The most distinctive residue of this site was a tryptophan carried on one of the target's helices, a broad aromatic surface with apolar and polar neighbours on either side. The target was an ArsR family transcriptional regulator from the Bacillus cereus group, and the binder was a small helical protein. Structures and changes in binding alike came from a computational model; none of them was observed in an experiment.

Target sequence: MSKNFNINLDKYEQSADILSVLGNSTRLYVVHMLINKGPLNVSELWKTMELPQSTVSQHLLKLKMFKLVSWERKANEIYYRVDDPTVIKVIKTLEL

Starting binder sequence: NSYSEAAQYIFDLQFMLVDLLMENEKAKEKMKELLKKIKNGELTEEDAESLKNLAKKAGRDPDKFEDEFKNITKEEKIQFAEDLEDVLN

Predicted starting complex, target first:
């Protein structure tokens, strides 16, 4: 039950999650692409990035789990975008 | 040249399912059962109906989902299941 005797790190948890998820070069590339050129559907994304669609889809799914990417339906297509201003600022700071 | 339209349709469903499954523990547990059966090639007609109902709840037309899921390869079905399991576990 060391959990009850540990320091409270709750205020860092969201930021640590953002950094952990962005700490993968392919996911960083996906996020960078969506910030600069989004909203994009998955076809536009994997063709622009020249990555396999399954690779892009897998990383989009992980980004969605951590709420770094959102989607909307437009006609019969799903479009992905990055809305979180903290994520946008982090990416801009990296000067990619 | 391109990822099939069926595969694109089905992989987009993974993204839509996450919202449903994170808010509904019963649906999440049901999906985990179905994903194992997809990987093992053991999906019964009853299981396929359950999957169709989950796709409908996530916002897909169930008849179109059924058609598109039949049109993807076995390898694509396994990848769909593995990706979603990774996220759910």
């Amino acid at each position: 039950m060391s959990k009850n005797f540990n320091i409270n790190l709750d205020k860092y948890e969201q930021s640590a999650d953002i950094l952990s998820v962005l700490g993968n070069s392919t996911r960083l590339y996906v996020v960078h692409m969506l910030i600069n050129k989004g909203p994009l559907n998955v076809s536009e994304l994997w063709k622009t990035m020249e990555l396999p669609q399954s690779t892009v889809s897998q990383h989009l799914l992980k980004l969605k789990m951590f709420k770094l990417v959102s989607w909307e339906r437009k006609a019969n297509e799903i479009y992905y975008r990055v809305d979180d201003p903290t994520v946008i600022k982090v990416i801009k700071t990296l000067e990619l | 040249n391109s990822y099939s339209e069926a595969a694109q349709y089905i992989f987009d469903l993974q993204f839509m399912l996450v919202d449903l499954l994170m808010e509904n523990e019963k649906a999440k547990e049901k999906m985990k059962e179905l994903l194992k059966k997809i990987k093992n090639g053991e999906l019964t007609e009853e299981d396929a109906e359950s999957l169709k109902n989950l796709a409908k709840k996530a916002g897909r037309d169930p008849d179109k989902f059924e058609d598109e899921f039949k049109n993807i390869t076995k390898e694509e079905k396994i990848q769909f299941a593995e990706d979603l399991e990774d996220v759910l576990n």

That tryptophan was the target's Trp46. Further along lay an apolar stretch formed by Leu60, Leu61 and Met65, with Lys64 among them, and then strands bearing Trp71, Arg73, Ile78 and Tyr80. The starting binder met this surface mostly with its helix 1. Its Phe15 sat against Leu60, Leu61, Lys64, Val69, Trp71 and Tyr80, while its Asp19 formed a salt bridge with Lys64. Helix 5 added Asp83 and Val87 at the edge, and a loop brought Gly59 and Arg60 close to the target's Arg73. This design was the first reference.

## Position 22

The mutant carried glutamine in place of Met22, near the end of the binder's helix 1. It was inferior by the score to the reference. Met22 had rested against the target's Met65, one apolar side chain on another. With glutamine there, the model settled on no dependable placement, so the new contacts could not be read. The likely reason is polarity: glutamine is about as long as methionine, but its amide gains little beside an apolar partner. The reference stayed as it was.

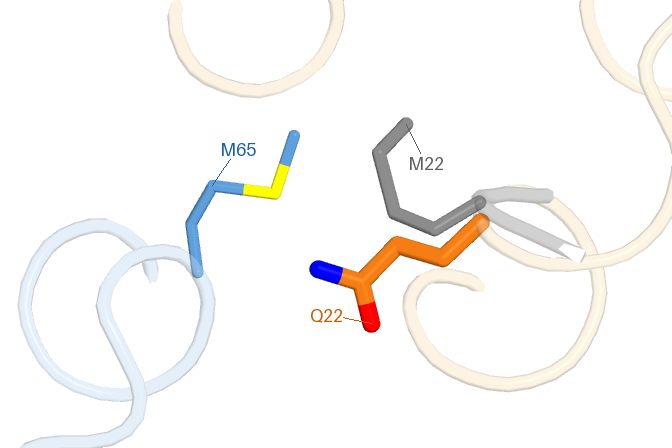
Glutamine in place of Met22 (orange, old side chain gray), with the target's Met65 in blue. In every panel, a dashed line is a polar contact in that particular model; the discussion ignores those that don't recur across predictions.

## Positions 12, 60 and 86

Three substitutions were made together: arginine in place of Asp12, lysine in place of Arg60 and proline in place of Asp86. By the score, this mutant was inferior, and the reference was kept. Asp12, on helix 1, had lain against the target's Ile78 and hydrogen-bonded to Tyr80. Arg60, in a loop, had sat near the target's Arg73, a pairing of like charges that lysine would not relieve. Asp86, on helix 5, had no lasting contact with the target. No reliable pose emerged for the mutant. Reversing the charge at position 12 may have cost the bond to Tyr80, but the three changes were not separated.

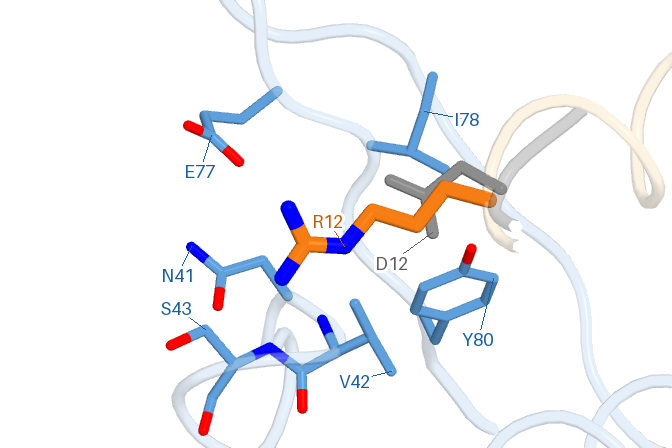
Arginine in place of Asp12, laid onto the earlier design's pose, with the target's Asn41, Val42, Ser43, Glu77, Ile78 and Tyr80.

## Positions 14, 16 and 18

This mutant combined asparagine in place of Gln14, phenylalanine in place of Met16 and leucine in place of Val18, all on helix 1. Compared with the reference, it was inferior by the score and was not carried forward. Gln14 had touched the target's Leu61, Met16 had covered Trp71 and Ile78, and Val18 had lain against Lys64 and Met65. The model could not place the altered side chains with confidence. Asparagine is shorter than glutamine and phenylalanine is more rigid than methionine, so either could have disturbed the fit; nothing here showed which substitution mattered.

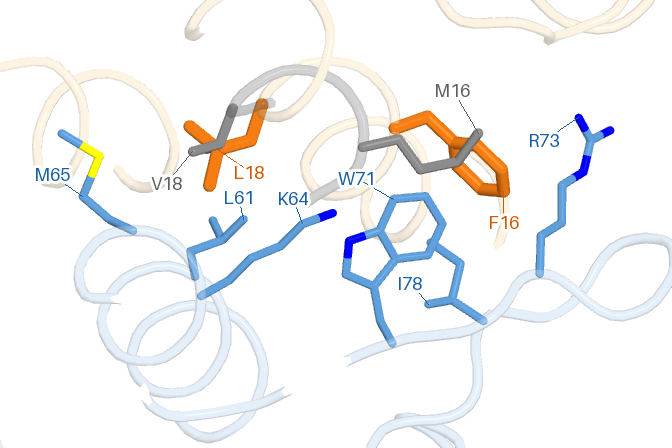
Phenylalanine in place of Met16 and leucine in place of Val18, with the target's Leu61, Lys64, Met65, Trp71, Arg73 and Ile78.

## Position 87

Here the single substitution was alanine in place of Val87, on helix 5. The mutant proved inferior by the score, leaving the reference unchanged. Val87 had filled space against the target's Leu61 and Met65, beside the surface covered by helix 1. No trustworthy pose was available for the alanine version. Size offers a plausible explanation: alanine is apolar too, but has less surface to bury against two large apolar residues.

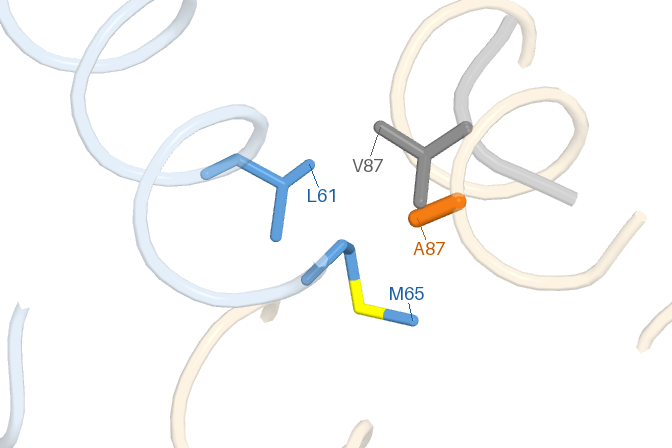
Alanine in place of Val87, with the target's Leu61 and Met65.

## Positions 11, 15 and 83

Leucine replaced both Phe11 and Phe15 on helix 1, and asparagine took the place of Asp83 on helix 5. The result was inferior by the score to the reference, which stood. Phe15 had been the broadest contact in the interface, reaching from the target's Leu60 and Leu61 to Trp71 and Tyr80. Asp83 had sat against Gln58, whereas Phe11 had made no steady contact. The mutant's pose was too uncertain to interpret. Losing an aromatic ring at position 15 might have reduced the buried surface, though the other two substitutions could have contributed.

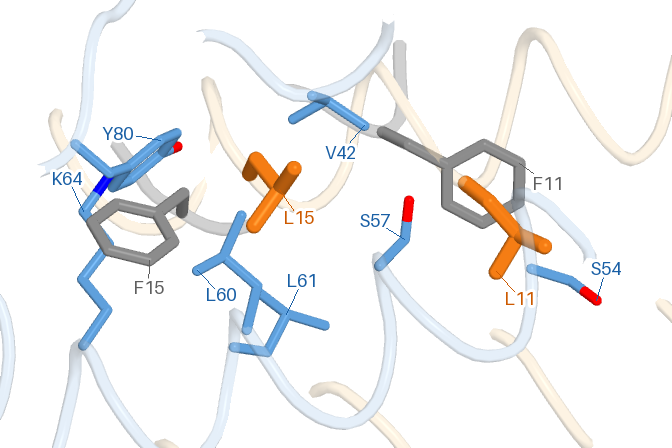
Leucine in place of Phe11 and of Phe15, with the target's Val42, Ser54, Ser57, Leu60, Leu61, Lys64 and Tyr80.

## Positions 3, 8 and 83

This mutant had proline in place of Tyr3, alanine in place of Gln8 and threonine in place of Asp83. It was far superior by the score and became the new reference. Tyr3, in the leading loop, had rested on the target's Gln53; Pro3 held no steady contact. On helix 1, Gln8 had touched Val42, while Ala8 lay against Trp46. Thr83 kept the contact with Gln58.

The whole binder also shifted. Its Ala7 now met Trp46, and Phe11 reached both Val42 and Trp46, while Ser2 lost Trp46 and Asp19 lost its hydrogen bond to Trp71. A small side chain at position 8 may have let helix 1 approach the tryptophan closely, but the gain belonged to the three substitutions jointly.

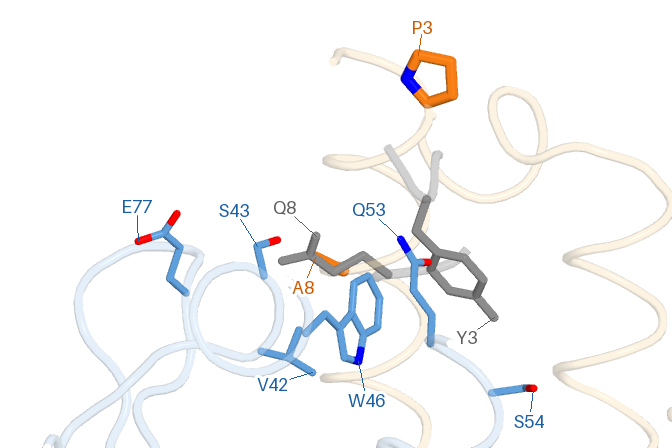
Proline in place of Tyr3 and alanine in place of Gln8, with the target's Val42, Ser43, Trp46, Gln53, Ser54 and Glu77.

## Positions 8, 15 and 60

Tyrosine was placed at both Ala8 and Phe15 on helix 1, with lysine in place of Arg60 in the loop. Measured against the new reference, the mutant was far inferior by the score and was dropped. Ala8 had been lying against the target's Trp46, Phe15 still held its wide apolar and aromatic contact, and Arg60 had only grazed Asn76 and Ile78. The mutant gave no pose worth reading. A bulky tyrosine probably could not fit where alanine had met Trp46, yet the trial did not isolate that effect.

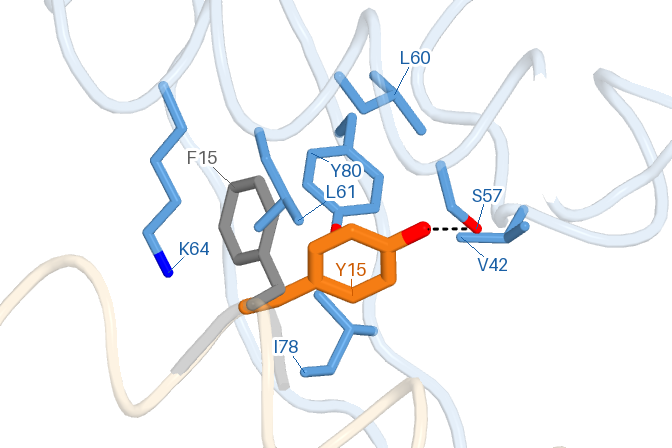
Tyrosine in place of Phe15, with the target's Val42, Ser57, Leu60, Leu61, Lys64, Ile78 and Tyr80.

## Position 12

One substitution was tested, threonine in place of Asp12 on helix 1. By the score it was far inferior, so the reference did not change. In the reference, the side chain of Asp12 had hydrogen-bonded to the backbone of the target's Ile78 and also to Tyr80, besides lying against Ile78. The model found no firm placement for threonine. Threonine can still form hydrogen bonds, but it is uncharged, and the loss of aspartate's negative charge probably weakened this polar anchor in the prediction.

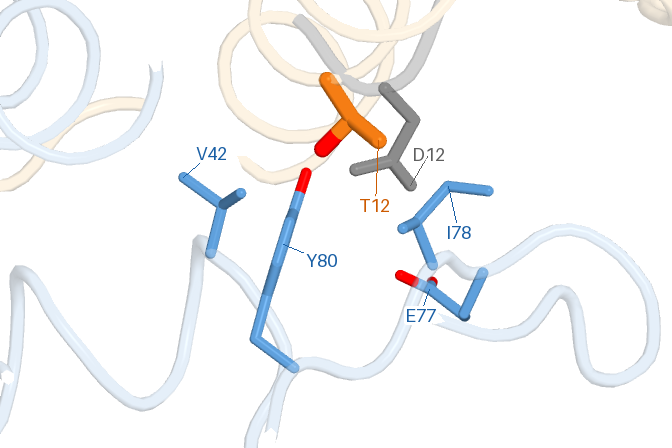
Threonine in place of Asp12, with the target's Val42, Glu77, Ile78 and Tyr80.

## Positions 16, 59 and 79

The next mutant brought in tryptophan in place of Met16, methionine in place of Gly59 and lysine in place of Gln79. It came out far inferior by the score, and the reference was retained. Met16, on helix 1, had covered the target's Arg73 and Ile78. Gly59, in the loop, had used its backbone to hydrogen-bond to Arg73, and Gln79, on helix 5, had touched Ser54. None of the replacements could be placed reliably. Tryptophan and methionine are both much larger than the residues they replaced, so crowding near Arg73 is a reasonable guess, with no single culprit identified.

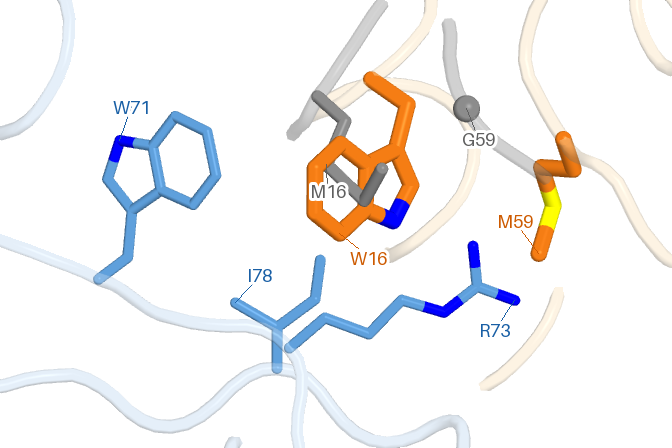
Tryptophan in place of Met16 and methionine in place of Gly59, with the target's Trp71, Arg73 and Ile78.

## Positions 7, 10 and 18

Three helix 1 substitutions came together: aspartate in place of Ala7, methionine in place of Ile10 and leucine in place of Val18. This mutant was superior by the score and replaced the reference. Asp7 kept the contact with the target's Trp46, and position 10 touched nothing steadily before or after. Val18 had reached only Lys64, whereas Leu18 spread over Leu61, Lys64 and Met65.

Elsewhere, the binder's Phe11 gained Tyr80 and Asp19 regained its hydrogen bond to Trp71, while Gln79 let go of Ser54. Leucine's larger apolar side chain fits the wider contact at position 18, although the improvement could not be assigned to it alone.

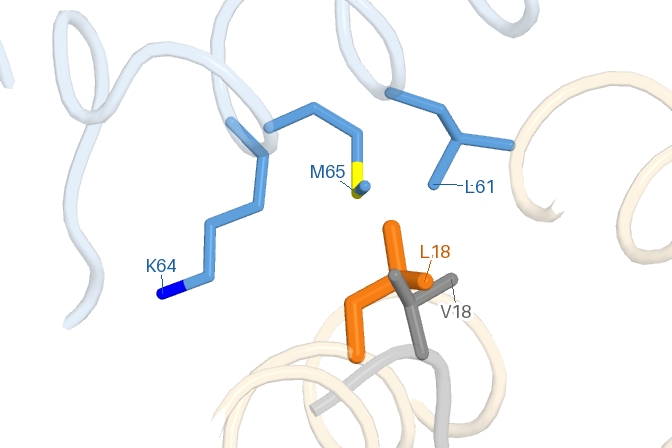
Leucine in place of Val18, with the target's Leu61, Lys64 and Met65.

## Position 24

Aspartate in place of Asn24, in the loop after helix 1, was the only substitution. The mutant was level with the reference by the score, and the reference was kept. Neither the old residue nor the new one had a steady contact with the target. The added negative charge therefore had no partner at the interface, which agrees with the lack of change.

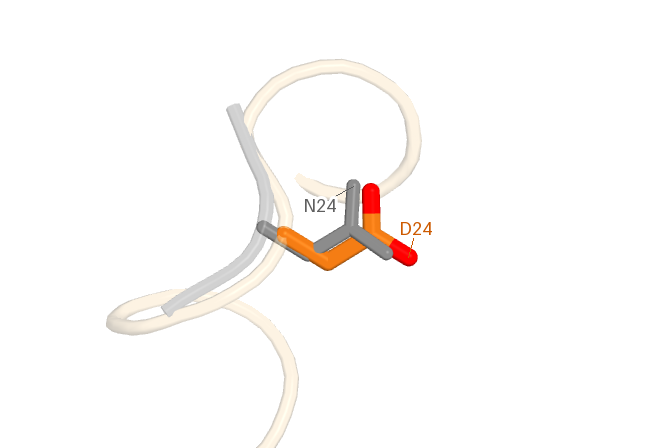
Aspartate in place of Asn24, with no target residue close enough to be drawn.

## Positions 4, 12 and 14

Glutamine in place of Ser4, glutamate in place of Asp12 and lysine in place of Gln14 were combined. The mutant was far inferior by the score to the reference, which remained in place. Position 4, in the leading loop, made no steady contact in either version. Glu12 still lay against the target's Ile78 but lost the hydrogen bond to Tyr80, and Lys14 still touched Leu61. Glutamate keeps aspartate's charge on a longer side chain, so length may have mattered at position 12. Lysine also brought a positive charge beside apolar Leu61, and the two effects could not be separated.

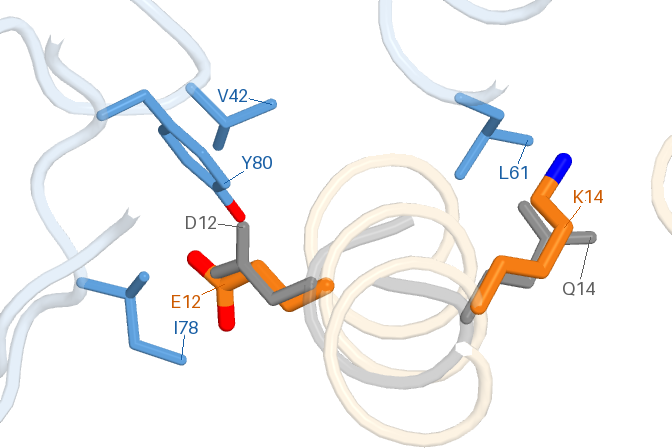
Glutamate in place of Asp12 and lysine in place of Gln14, with the target's Val42, Leu61, Ile78 and Tyr80.

## Position 4

This mutant changed one loop residue, with threonine in place of Ser4. By the score it was about equal to the reference, which was not replaced. Ser4 had made no steady contact, and Thr4 did little more than graze the target's Trp46. The extra methyl group apparently added too little contact to matter.

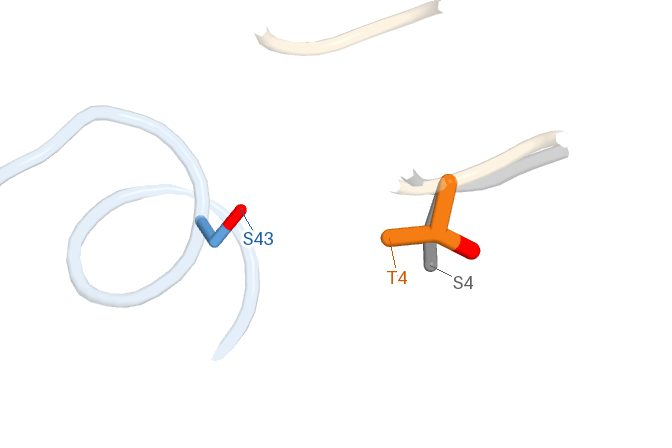
Threonine in place of Ser4, with the target's Ser43.

## Positions 4, 8 and 15

Alanine in place of Ser4, methionine in place of Ala8 and leucine in place of Phe15 made up this mutant. It was far inferior by the score, and the reference held. Ser4 had no steady partner, Ala8 lay against the target's Trp46, and Phe15 covered the surface from Leu60 to Tyr80. The model offered no confident arrangement for the new side chains. Methionine is much larger than alanine and may have crowded Trp46, but the change at position 15 came with it.

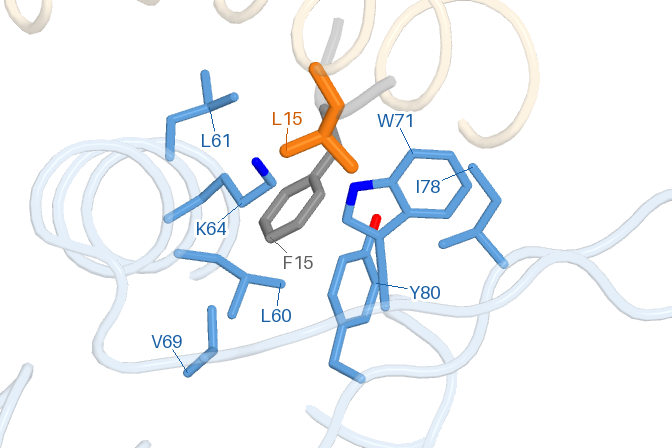
Leucine in place of Phe15, with the target's Leu60, Leu61, Lys64, Val69, Trp71, Ile78 and Tyr80.

## Position 15, tyrosine

Tyrosine in place of Phe15 was tested on its own. The mutant was far inferior by the score, so the reference went forward unaltered. Tyr15 kept its contacts with the target's Leu61, Lys64, Val69, Trp71 and Tyr80, and its side chain gained a hydrogen bond to the backbone of Val69. It lost Leu60. The new bond evidently did not compensate in the prediction, perhaps because the added hydroxyl placed a polar group in a largely apolar setting.

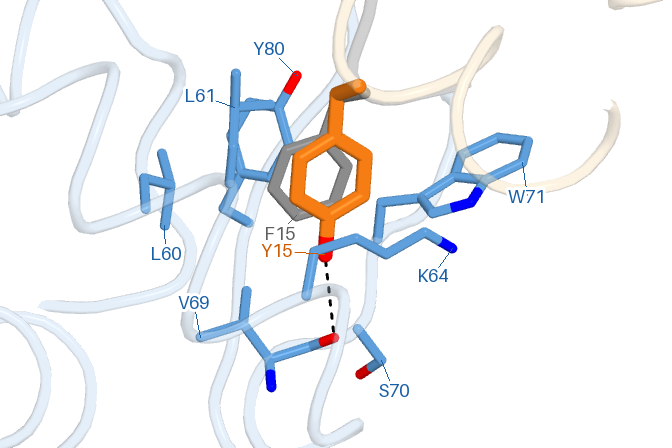
Tyrosine in place of Phe15, with the target's Leu60, Leu61, Lys64, Val69, Ser70, Trp71 and Tyr80.

## Position 14

Arginine in place of Gln14, on helix 1, was the sole substitution. Against the reference it was far inferior by the score, and it was set aside. Arg14 kept the contact with the target's Leu61 and gained a hydrogen bond to Ser57. Other contacts suffered, however: the binder's Asp7 lost Trp46, Phe11 lost Leu61 and Phe15 lost Val69, though Gln79 recovered Ser54. A longer, charged side chain probably disturbed the neighbouring apolar packing, outweighing its new bond.

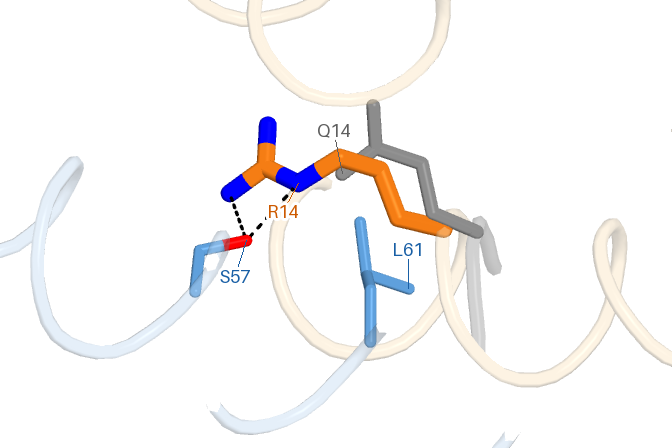
Arginine in place of Gln14, with the target's Ser57 and Leu61.

## Position 15, methionine

In this mutant, methionine stood in place of Phe15 as the only substitution. It was superior by the score and became the reference. Met15 still lay against the target's Leu60, Leu61, Lys64 and Tyr80, but no longer held Val69 or Trp71. The contacts alone do not explain a gain from a narrower footprint. Methionine is apolar and flexible, which may have suited the surface better than a rigid ring.

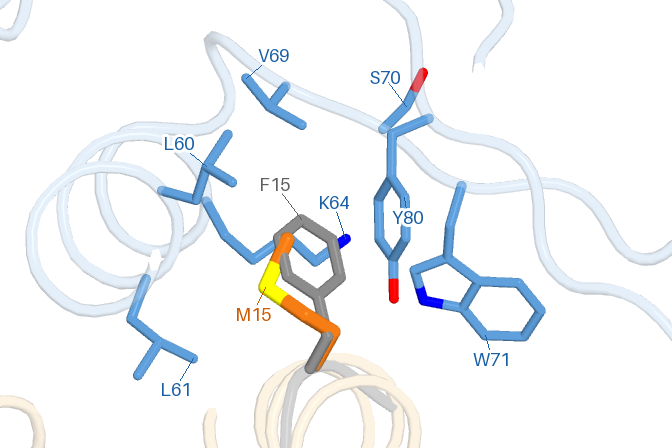
Methionine in place of Phe15, with the target's Leu60, Leu61, Lys64, Val69, Ser70, Trp71 and Tyr80.

## The best design and what the target wants

The last mutant was the best design overall, far superior by the score to the starting binder. It combined Pro3, Asp7, Ala8, Met10, Met15, Leu18 and Thr83.

Final binder sequence: NSPSEADAYMFDLQMMLLDLLMENEKAKEKMKELLKKIKNGELTEEDAESLKNLAKKAGRDPDKFEDEFKNITKEEKIQFAETLEDVLN

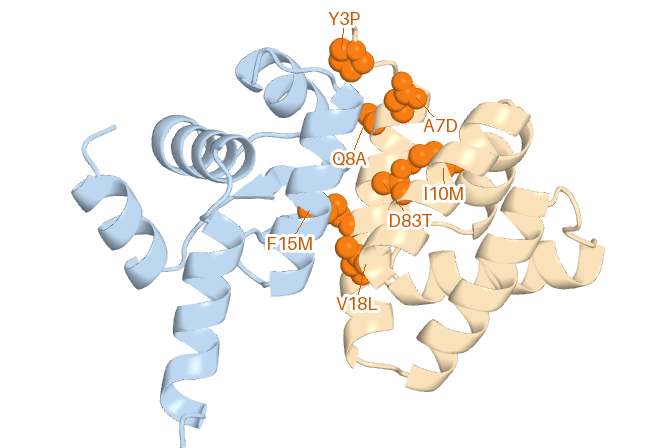
The whole final complex, with the target in pale blue, the binder in pale orange and the side chains that differ from the start as orange spheres.

The predictions favored a binder whose helix 1 lay close to the target's Trp46. In the final model, Pro3, Asp7, Ala8 and Phe11 all met that tryptophan, and Asp7 also hydrogen-bonded to Gln53. A small residue looked suitable at position 8: alanine arrived in a superior mutant, while tyrosine and methionine appeared only in inferior ones, always with other changes.

The centre called for apolar side chains. At position 15, methionine was favored over phenylalanine, and tyrosine was disfavored when tested alone; leucine was never tested alone. Met22 and Val87 each outscored their single replacements, which supports a long apolar residue facing Met65 and a branched one facing Leu61 and Met65. Leucine at position 18 gave broad contact, but it appeared in both an inferior and a superior combination, so its own value remains open.

Polar groups were favored where they had a partner. Aspartate at position 12 served Ile78 and Tyr80; threonine alone was much poorer, and arginine and glutamate fared badly in combinations. Asp19, never varied, paired with Lys64. Neutral Gln14 was favored over arginine, and lysine there also lost in company, so a positive charge facing Leu61 is best avoided.

Positions 4 and 24 offered little to gain, since single substitutions there changed almost nothing. Gly59, Met16 and Arg60 were altered only in groups that lost, so keeping them is the cautious choice rather than a proven need. Whether the final design really binds remains unknown.